Side-chain replacements in a minibinder against [ribosomal protein bS18]-alanine N-acetyltransferase

The target is [ribosomal protein bS18]-alanine N-acetyltransferase from Eubacteriales.

Target sequence: MQRWYVDPTEESEIAAIARLEKEIFPDAWSERAVKESWIQNQTILLTLREGEEKRIIGYAILYYVLDEAEIARIAVRSETRRCGAGTYLFSEILRICREKQITKILLDVRQSNQAAIAFYRRQGFVEDGIRKCFYEHPKEDAVLMSMETDCQIMH

Starting binder sequence: RLAEPYLRLLFRAFIREYFGVKVPIVDVKTWQDPDDPNTYYLRYEHRGKEYLLILRDGKFYAEEL

Here is the predicted structure of the unmutated complex.
């Protein structure tokens, strides 16, 4: 039995993703913003599900132009973060990015979120710089990070 | 109105081509022209010079400030 499933987001899932977004983030995107991203070309929206009931436990929203993508939102339910669900979601993001010939993935993360920064480093991200006062509620600098999708060695 | 992450990626692609930068750092937010919904701006510093980068009707321009 496979534990995790990652699939393109269906329109019917948008409301559930927006609810999870509000549970996880103090500066959550609205349902309208999630829907607008789902409609837009040059986006990748993914739903992460767990178990036989395929309960939604996470999601990712990416934009891409040419060979680069940006992770605009990524989330996994807190009770599942330590079980490898985030690593599985990233492995699927990477696979899809490679299929689209994306060679670099970018993201921003709150400077105070050291657990997330450590997690992204384990996935192969490096720190590129700081965006001053990028976040609000509270105001906080962002760490800009990137990952080369072709840096994983295939022999 | 285009999403900010998408605009950042568009401007990164332009910076790579126009300035020959392999890993550009875009550390300021884009903004939309208040009178033209099809025009977006980004300020970008390159080798001590400051530029206004412009995306207008799908085309890119750079103006040294």
């Amino acid at each position: 039995m496979q534990r995790w499933y990652v699939d393109p987001t269906e329109e019917s899932e948008i409301a559930a993703i927006a609810r999870l977004e509000k549970e996880i983030f103090p500066d959550a995107w609205s349902e309208r913003a999630v829907k607008e991203s789902w409609i837009q070309n040059q986006t990748i929206l993914l739903t992460l599900r767990e178990g036989e009931e395929k309960r939604i436990i996470g999601y990712a929203i990416l934009y891409y132009v040419l060979d680069e993508a940006e992770i605009a939102r990524i989330a996994v339910r807190s009770e599942t973060r330590r079980c490898g669900a985030g690593t599985y979601l990233f492995s699927e993001i990477l696979r899809i990015c490679r299929e689209k010939q994306i060679t670099k993935i970018l993201l921003d993360v709150r400077q105070s979120n050291q657990a997330a920064i450590a997690f992204y480093r384990r996935q192969g991200f490096v720190e590129d710089g700081i965006r001053k006062c990028f976040y609000e509620h509270p105001k906080e600098d962002a760490v800009l990070m990137s990952m080369e999708t072709d840096c994983q060695i295939m022999h | 109105r285009l999403a900010e992450p998408y605009l950042r990626l568009l401007f990164r692609a332009f910076i790579r081509e126009y300035f020959g930068v392999k890993v550009p750092i875009v550390d300021v937010k884009t903004w939309q022209d208040p009178d033209d919904p099809n025009t977006y701006y980004l300020r970008y510093e390159h080798r001590g010079k400051e530029y206004l980068l412009i995306l207008r009707d799908g085309k890119f321009y750079a103006e040294e400030l």

All structures and outcomes here are computed predictions, with no binding measurements behind them.

Trial 1 puts L9I and K29Y into the starting binder, our initial reference. L9, on the first helix, nestles against target residues Y63 to V65 and E68 to E70, while loop residue K29 touches target F134. The pair is predicted to render the binder far less potent at binding the target. No reliable complex emerges. Beta-branched isoleucine may fit the leucine site poorly, but either replacement could be responsible.

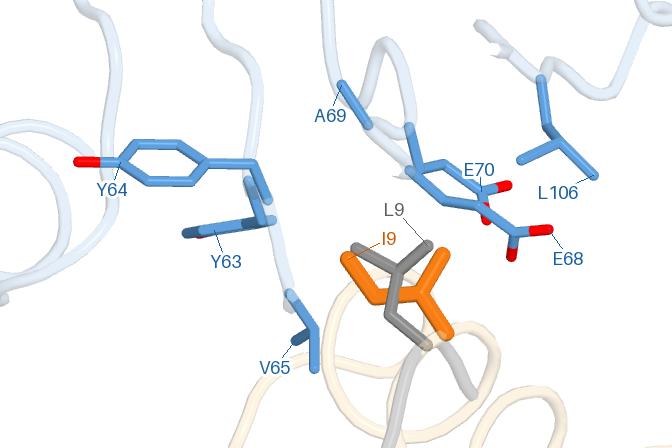
L9I near target Y63, V65 and E70, with the old side chain gray, the new one orange and target residues blue. In every panel, a dashed line is a polar contact in that particular model; the description keeps to bonds found in a majority of the models.

Trial 2 is R8D. Binder R8 forms salt bridges with target E70 and D108, touches F134 and lies near the positive R131. Once R8D is introduced, the design becomes a weaker binder in the prediction. Aspartate pairs with target R131 but faces the negative E70, and binder R12 loses its bridge to target E68. Despite new loop contacts elsewhere, giving up the original bridges probably costs too much.

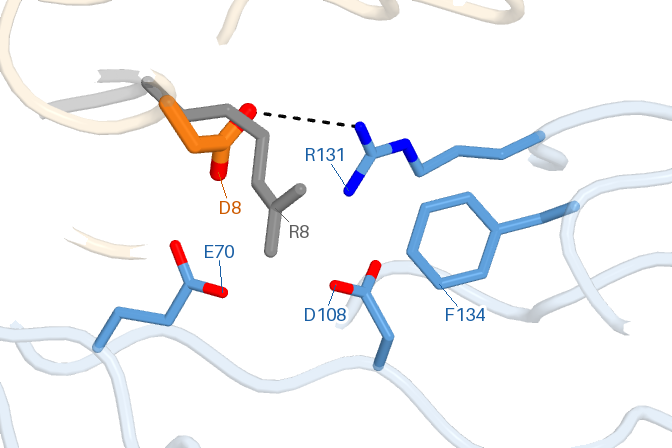
R8D among target E70, D108, R131 and F134.

Trial 3 combines L9K, at the nestled leucine, with R12Y. Binder R12 bridges to target E68 and rests on L106, near K104. Provided both are present, the binder's hold is expected to loosen sharply. The model cannot place this variant with confidence. Burying a charge and removing a salt bridge are both plausible causes.

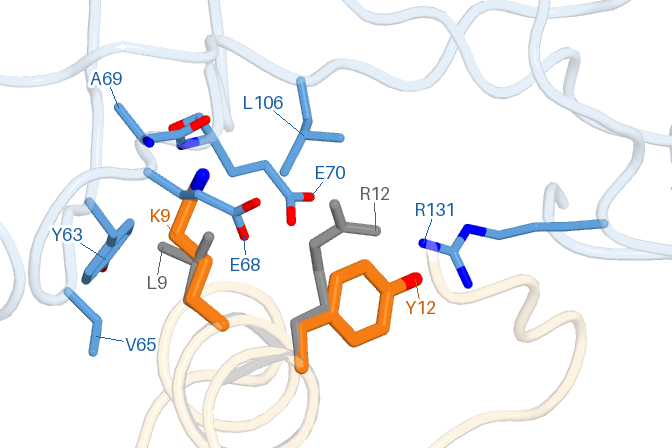
L9K and R12Y overlaid on the reference pose, near target Y63, V65, E68 and L106.

Trial 4 pairs R8K with D27T. R8 bridges to target E70 and D108, while loop residue D27 only grazes target I130 and R131. With these replacements, predicted binding goes up, and this variant becomes the reference. K8 keeps the bridges and also lies against target E70, while T27 stays peripheral. Binder E4 now engages target R131 and F134, and the backbone of binder V28 hydrogen-bonds to R131. The slimmer lysine may let its neighbours settle in, though its effect cannot be separated from that of D27T.

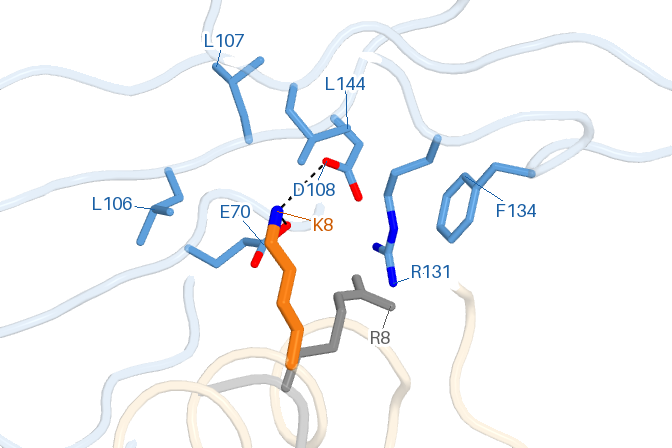
R8K beside target E70, D108, R131 and F134.

Trial 5 makes R12Y alone, replacing the partner of target E68 and L106. It renders the binder far less potent at binding in the model, which finds no dependable bound arrangement. The likely reason is that a neutral, rigid ring cannot supply the salt bridge.

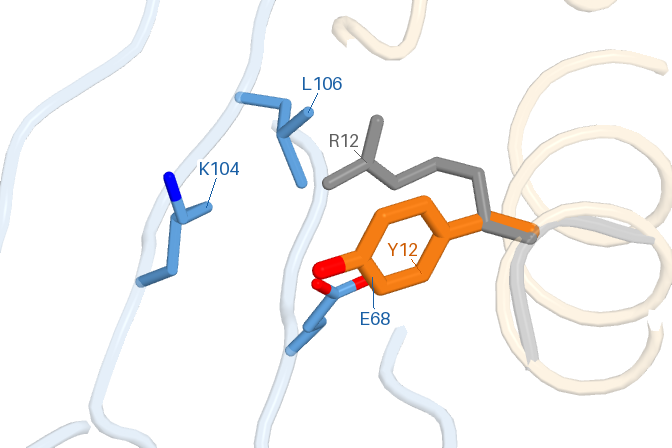
R12Y overlaid on the reference pose, near target E68, K104 and L106.

Trial 6 is A3P, just ahead of the helix, where A3 touches target Y63. Once it is introduced, the design is predicted to be neither a tighter nor a weaker binder, so the reference keeps alanine. Proline touches the same ring, apparently doing the same small nonpolar job.

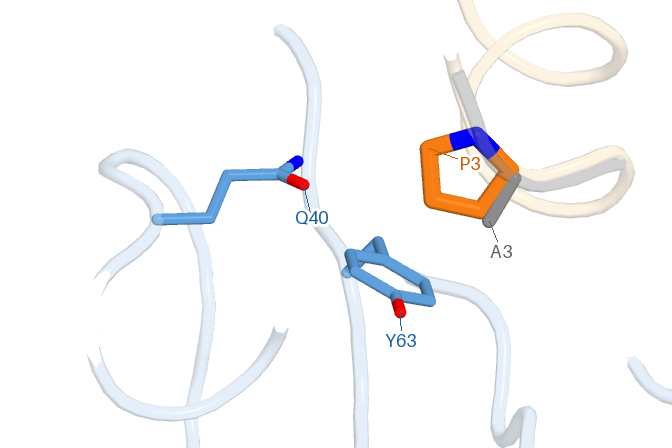
A3P beside target Q40 and Y63.

Trial 7 is A13E, at a helix position that just brushes target V65 and L66. Provided A13E is present, the modelled hold loosens greatly. There is no trustworthy complex to inspect, but a longer, charged side chain may be unwelcome beside these hydrophobic residues.

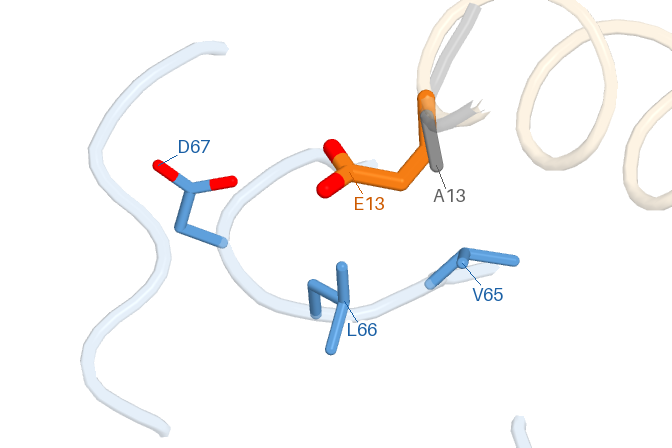
A13E overlaid on the reference pose, near target V65, L66 and D67.

Trial 8 tries A13Y at the same lightly contacting position. What happens to predicted binding is that it goes down steeply. Tyrosine does lie against target L66, so the contacts don't explain the loss. Together with A13E, the result suggests a limit on size.

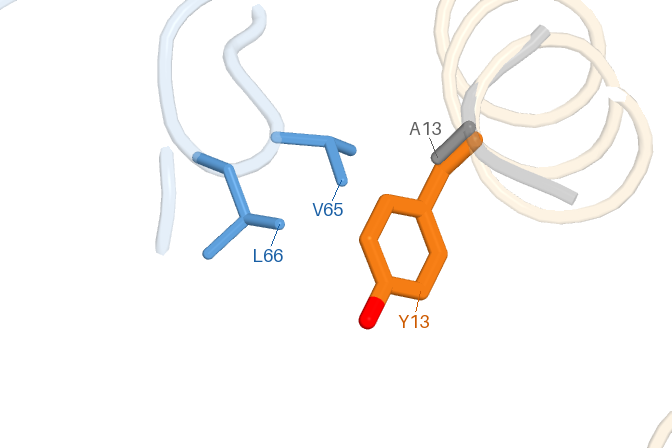
A13Y beside target V65 and L66.

Trial 9 combines L9V and R12K. L9 sits on the target's strands around V65 and E70, and R12 pairs with target E68. The replacements are predicted to render the binder much less potent at binding, and its placement becomes uncertain. Both preserve chemical class while shortening the side chain, so reach may matter at one or both positions.

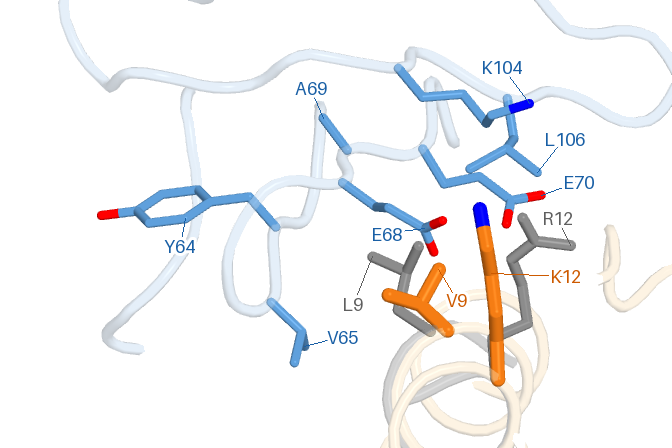
L9V and R12K overlaid on the reference pose, near target V65, E68, E70 and L106.

Trial 10 is P5W. Early in the helix, P5 tucks against target Y63, E70 and A72. Once tryptophan is introduced, the design becomes a far weaker binder by prediction, with no convincing docked structure. The indole is probably too large for the space proline fills.

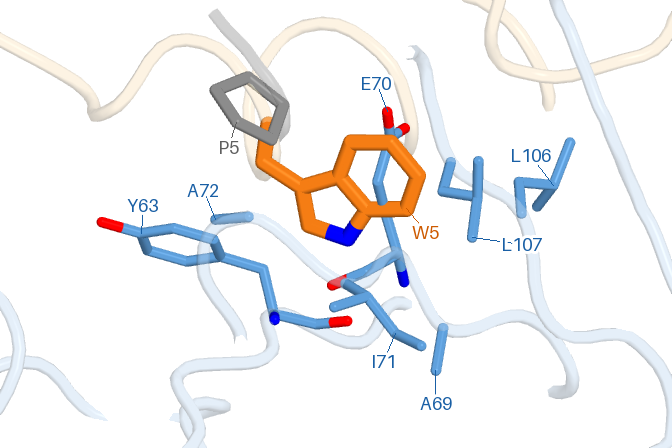
P5W overlaid on the reference pose, near target Y63, E70 and A72.

Trial 11 brings Y6Q and T30D. Y6 lies against target Q42, Y63 and V65, whereas T30 has no lasting target contact. Provided both are present, the hold is expected to loosen. Q6 still touches target Y63 and hydrogen-bonds to Q40, but leaves Q42 and V65. Binder P5 and L9 also lose touch with target A72 and Y63, respectively. The hydrogen bond seems a poor trade for aromatic packing, though T30D may contribute.

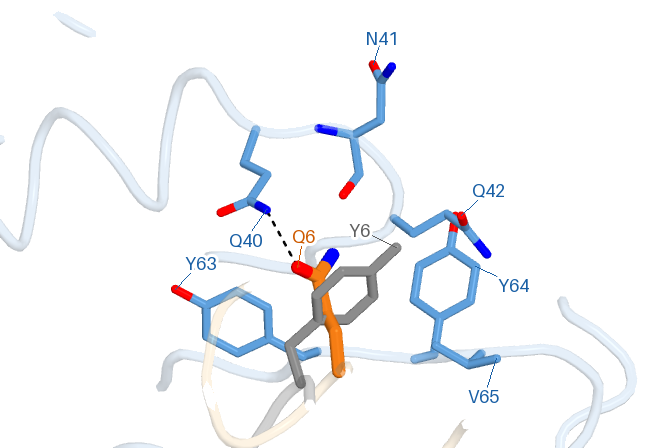
Y6Q near target Q40, Q42, Y63 and V65.

Trial 12 is R16N, farther along the helix, where R16 forms salt bridges with target D67 and E68. With R16N, computed binding goes down sharply, and no binding mode is well defined. Short, neutral asparagine presumably cannot serve this acidic patch.

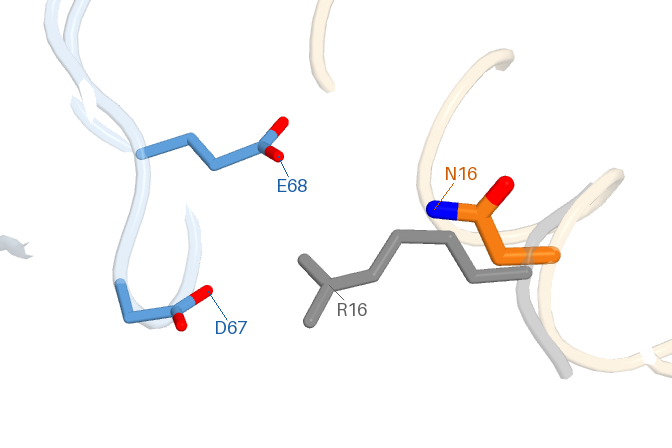
R16N beside target D67 and E68.

Trial 13 is I25V, at a loop residue that skims target D128 and L144. It renders the binder neither more nor less potent in predicted binding, and is not carried forward. Valine skims the same residues, suggesting that the extra carbon contributes little.

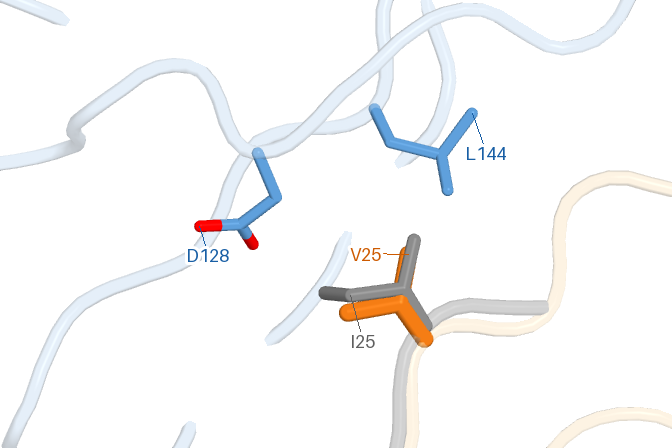
I25V beside target D128 and L144.

Trial 14 joins Y6A with R12Q, changing the ring that covers target Y63 and V65 and the charge that meets target E68. Once they are introduced, the design is modelled as a much weaker binder, without a credible bound position. Lost packing and a lost salt bridge could each contribute.

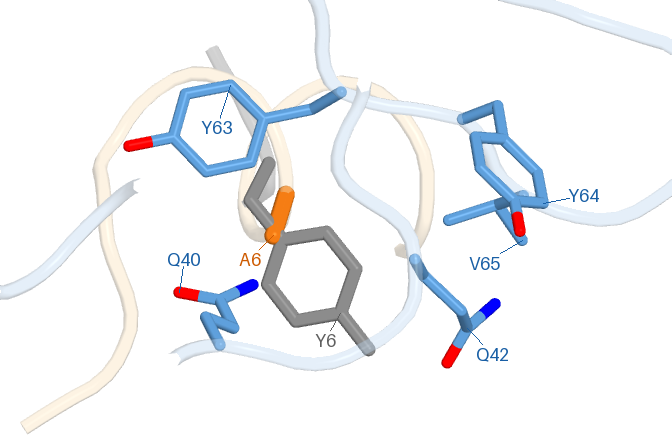
Y6A overlaid on the reference pose, near target Q42, Y63 and V65.

Trial 15 is V28Y. This loop residue meets target R131 through a backbone hydrogen bond. Provided V28Y is present, the hold is predicted to tighten, and it joins R8K and D27T in the reference. Y28 keeps that bond, and the backbone of binder V26 also bonds to R131. Binder R12 is no longer close to target K104, although binder E4 approaches the like-charged target D108. The ring itself makes no target contact, so the benefit may come indirectly, through the loop's shape.

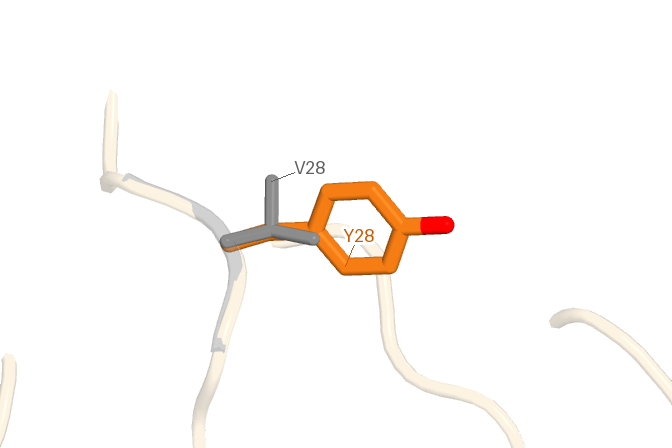
V28Y, with no target residue near enough to draw.

Trial 16 is E4R. Binder E4 bridges to target R131 and touches F134, with D108 nearby. What happens to modelled binding is that it drops a long way. R4 makes no consistent target contact, though binder Y6 picks up target Q42. Repulsion from target R131 probably turns the arginine away.

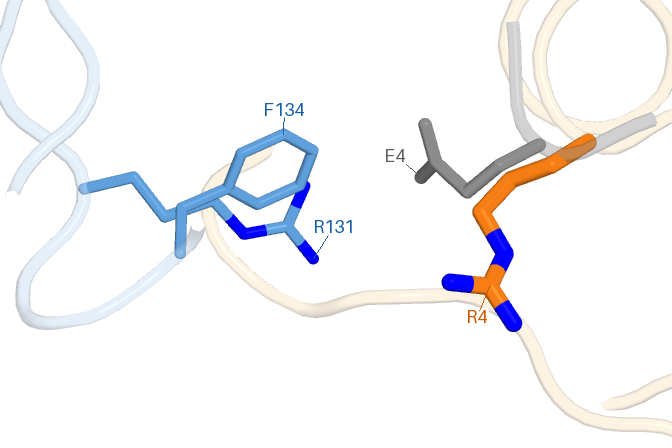
E4R near target R131 and F134.

Trial 17 is Y6F, where the reference's tyrosine rests on target Y63 and V65. The replacement leaves the binder about equally potent in predicted binding, so tyrosine stays. Phenylalanine keeps those contacts and also reaches target Q42, suggesting that the ring matters more than the hydroxyl.

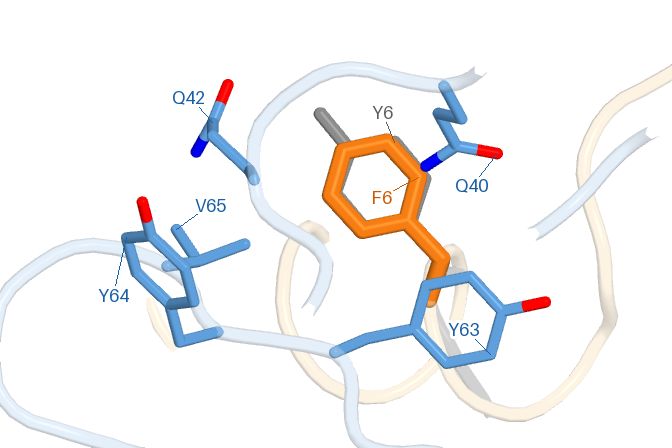
Y6F beside target Q42, Y63 and V65.

Trial 18 combines E4G and R12A, at the residues bridging to target R131 and E68, respectively. Once both are introduced, the design is predicted to become a far weaker binder and cannot be reliably positioned. Losing the bridges is a likely cause, and glycine may also destabilize the helix, but their shares are unknown.

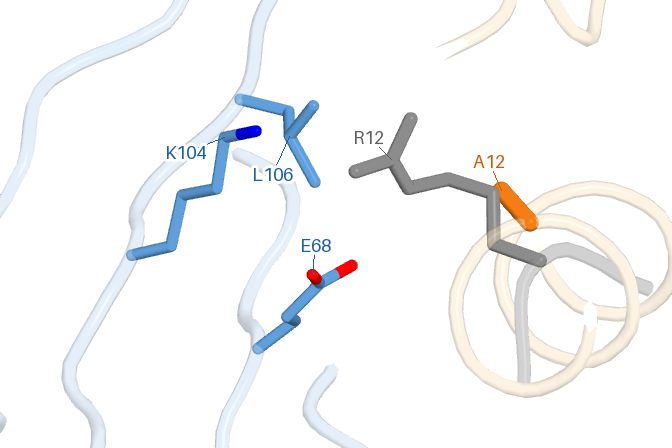
R12A near target E68, K104 and L106.

The best design overall is the trial 15 variant, carrying R8K, D27T and V28Y. It is predicted to bind far better than the start, with a confidently modelled interface.

Final binder sequence: RLAEPYLKLLFRAFIREYFGVKVPIVTYKTWQDPDDPNTYYLRYEHRGKEYLLILRDGKFYAEEL

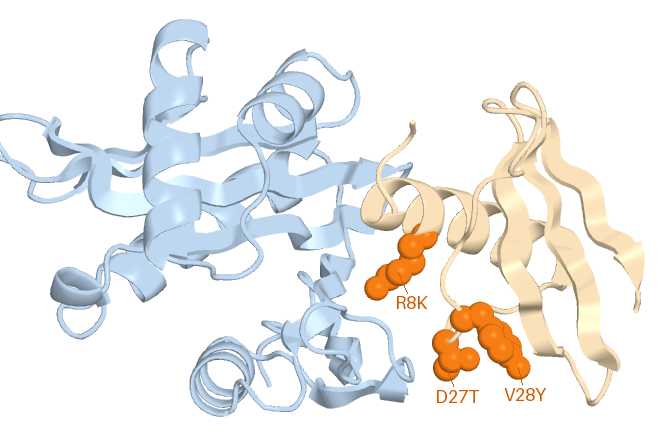
The final complex, with the target pale blue, the binder pale orange and side chains that differ from the start as orange spheres.

For this target, the predictions favor a helix that lays nonpolar side chains on the strands around target Y63 and V65. On the binder, that means compact proline at 5, an aromatic ring at 6, leucines at 9 and 10, and a small residue at 13. The case for L9 rests on its contacts and on paired replacements, and that for L10 on contacts alone.

Around that core they favor matched charges: binder E4 for target R131, K8 for target E70 and D108, R12 for target E68, and R16 for target D67 and E68. The binder loop adds backbone hydrogen bonds to target R131 and fares best with Y28, alongside the T27 that came with K8. A3P, Y6F and I25V make little predicted difference. The changes to avoid, by these predictions, are bulk at 5 or 13, charge reversal at 4 or 8, and loss of arginine at 12 or 16.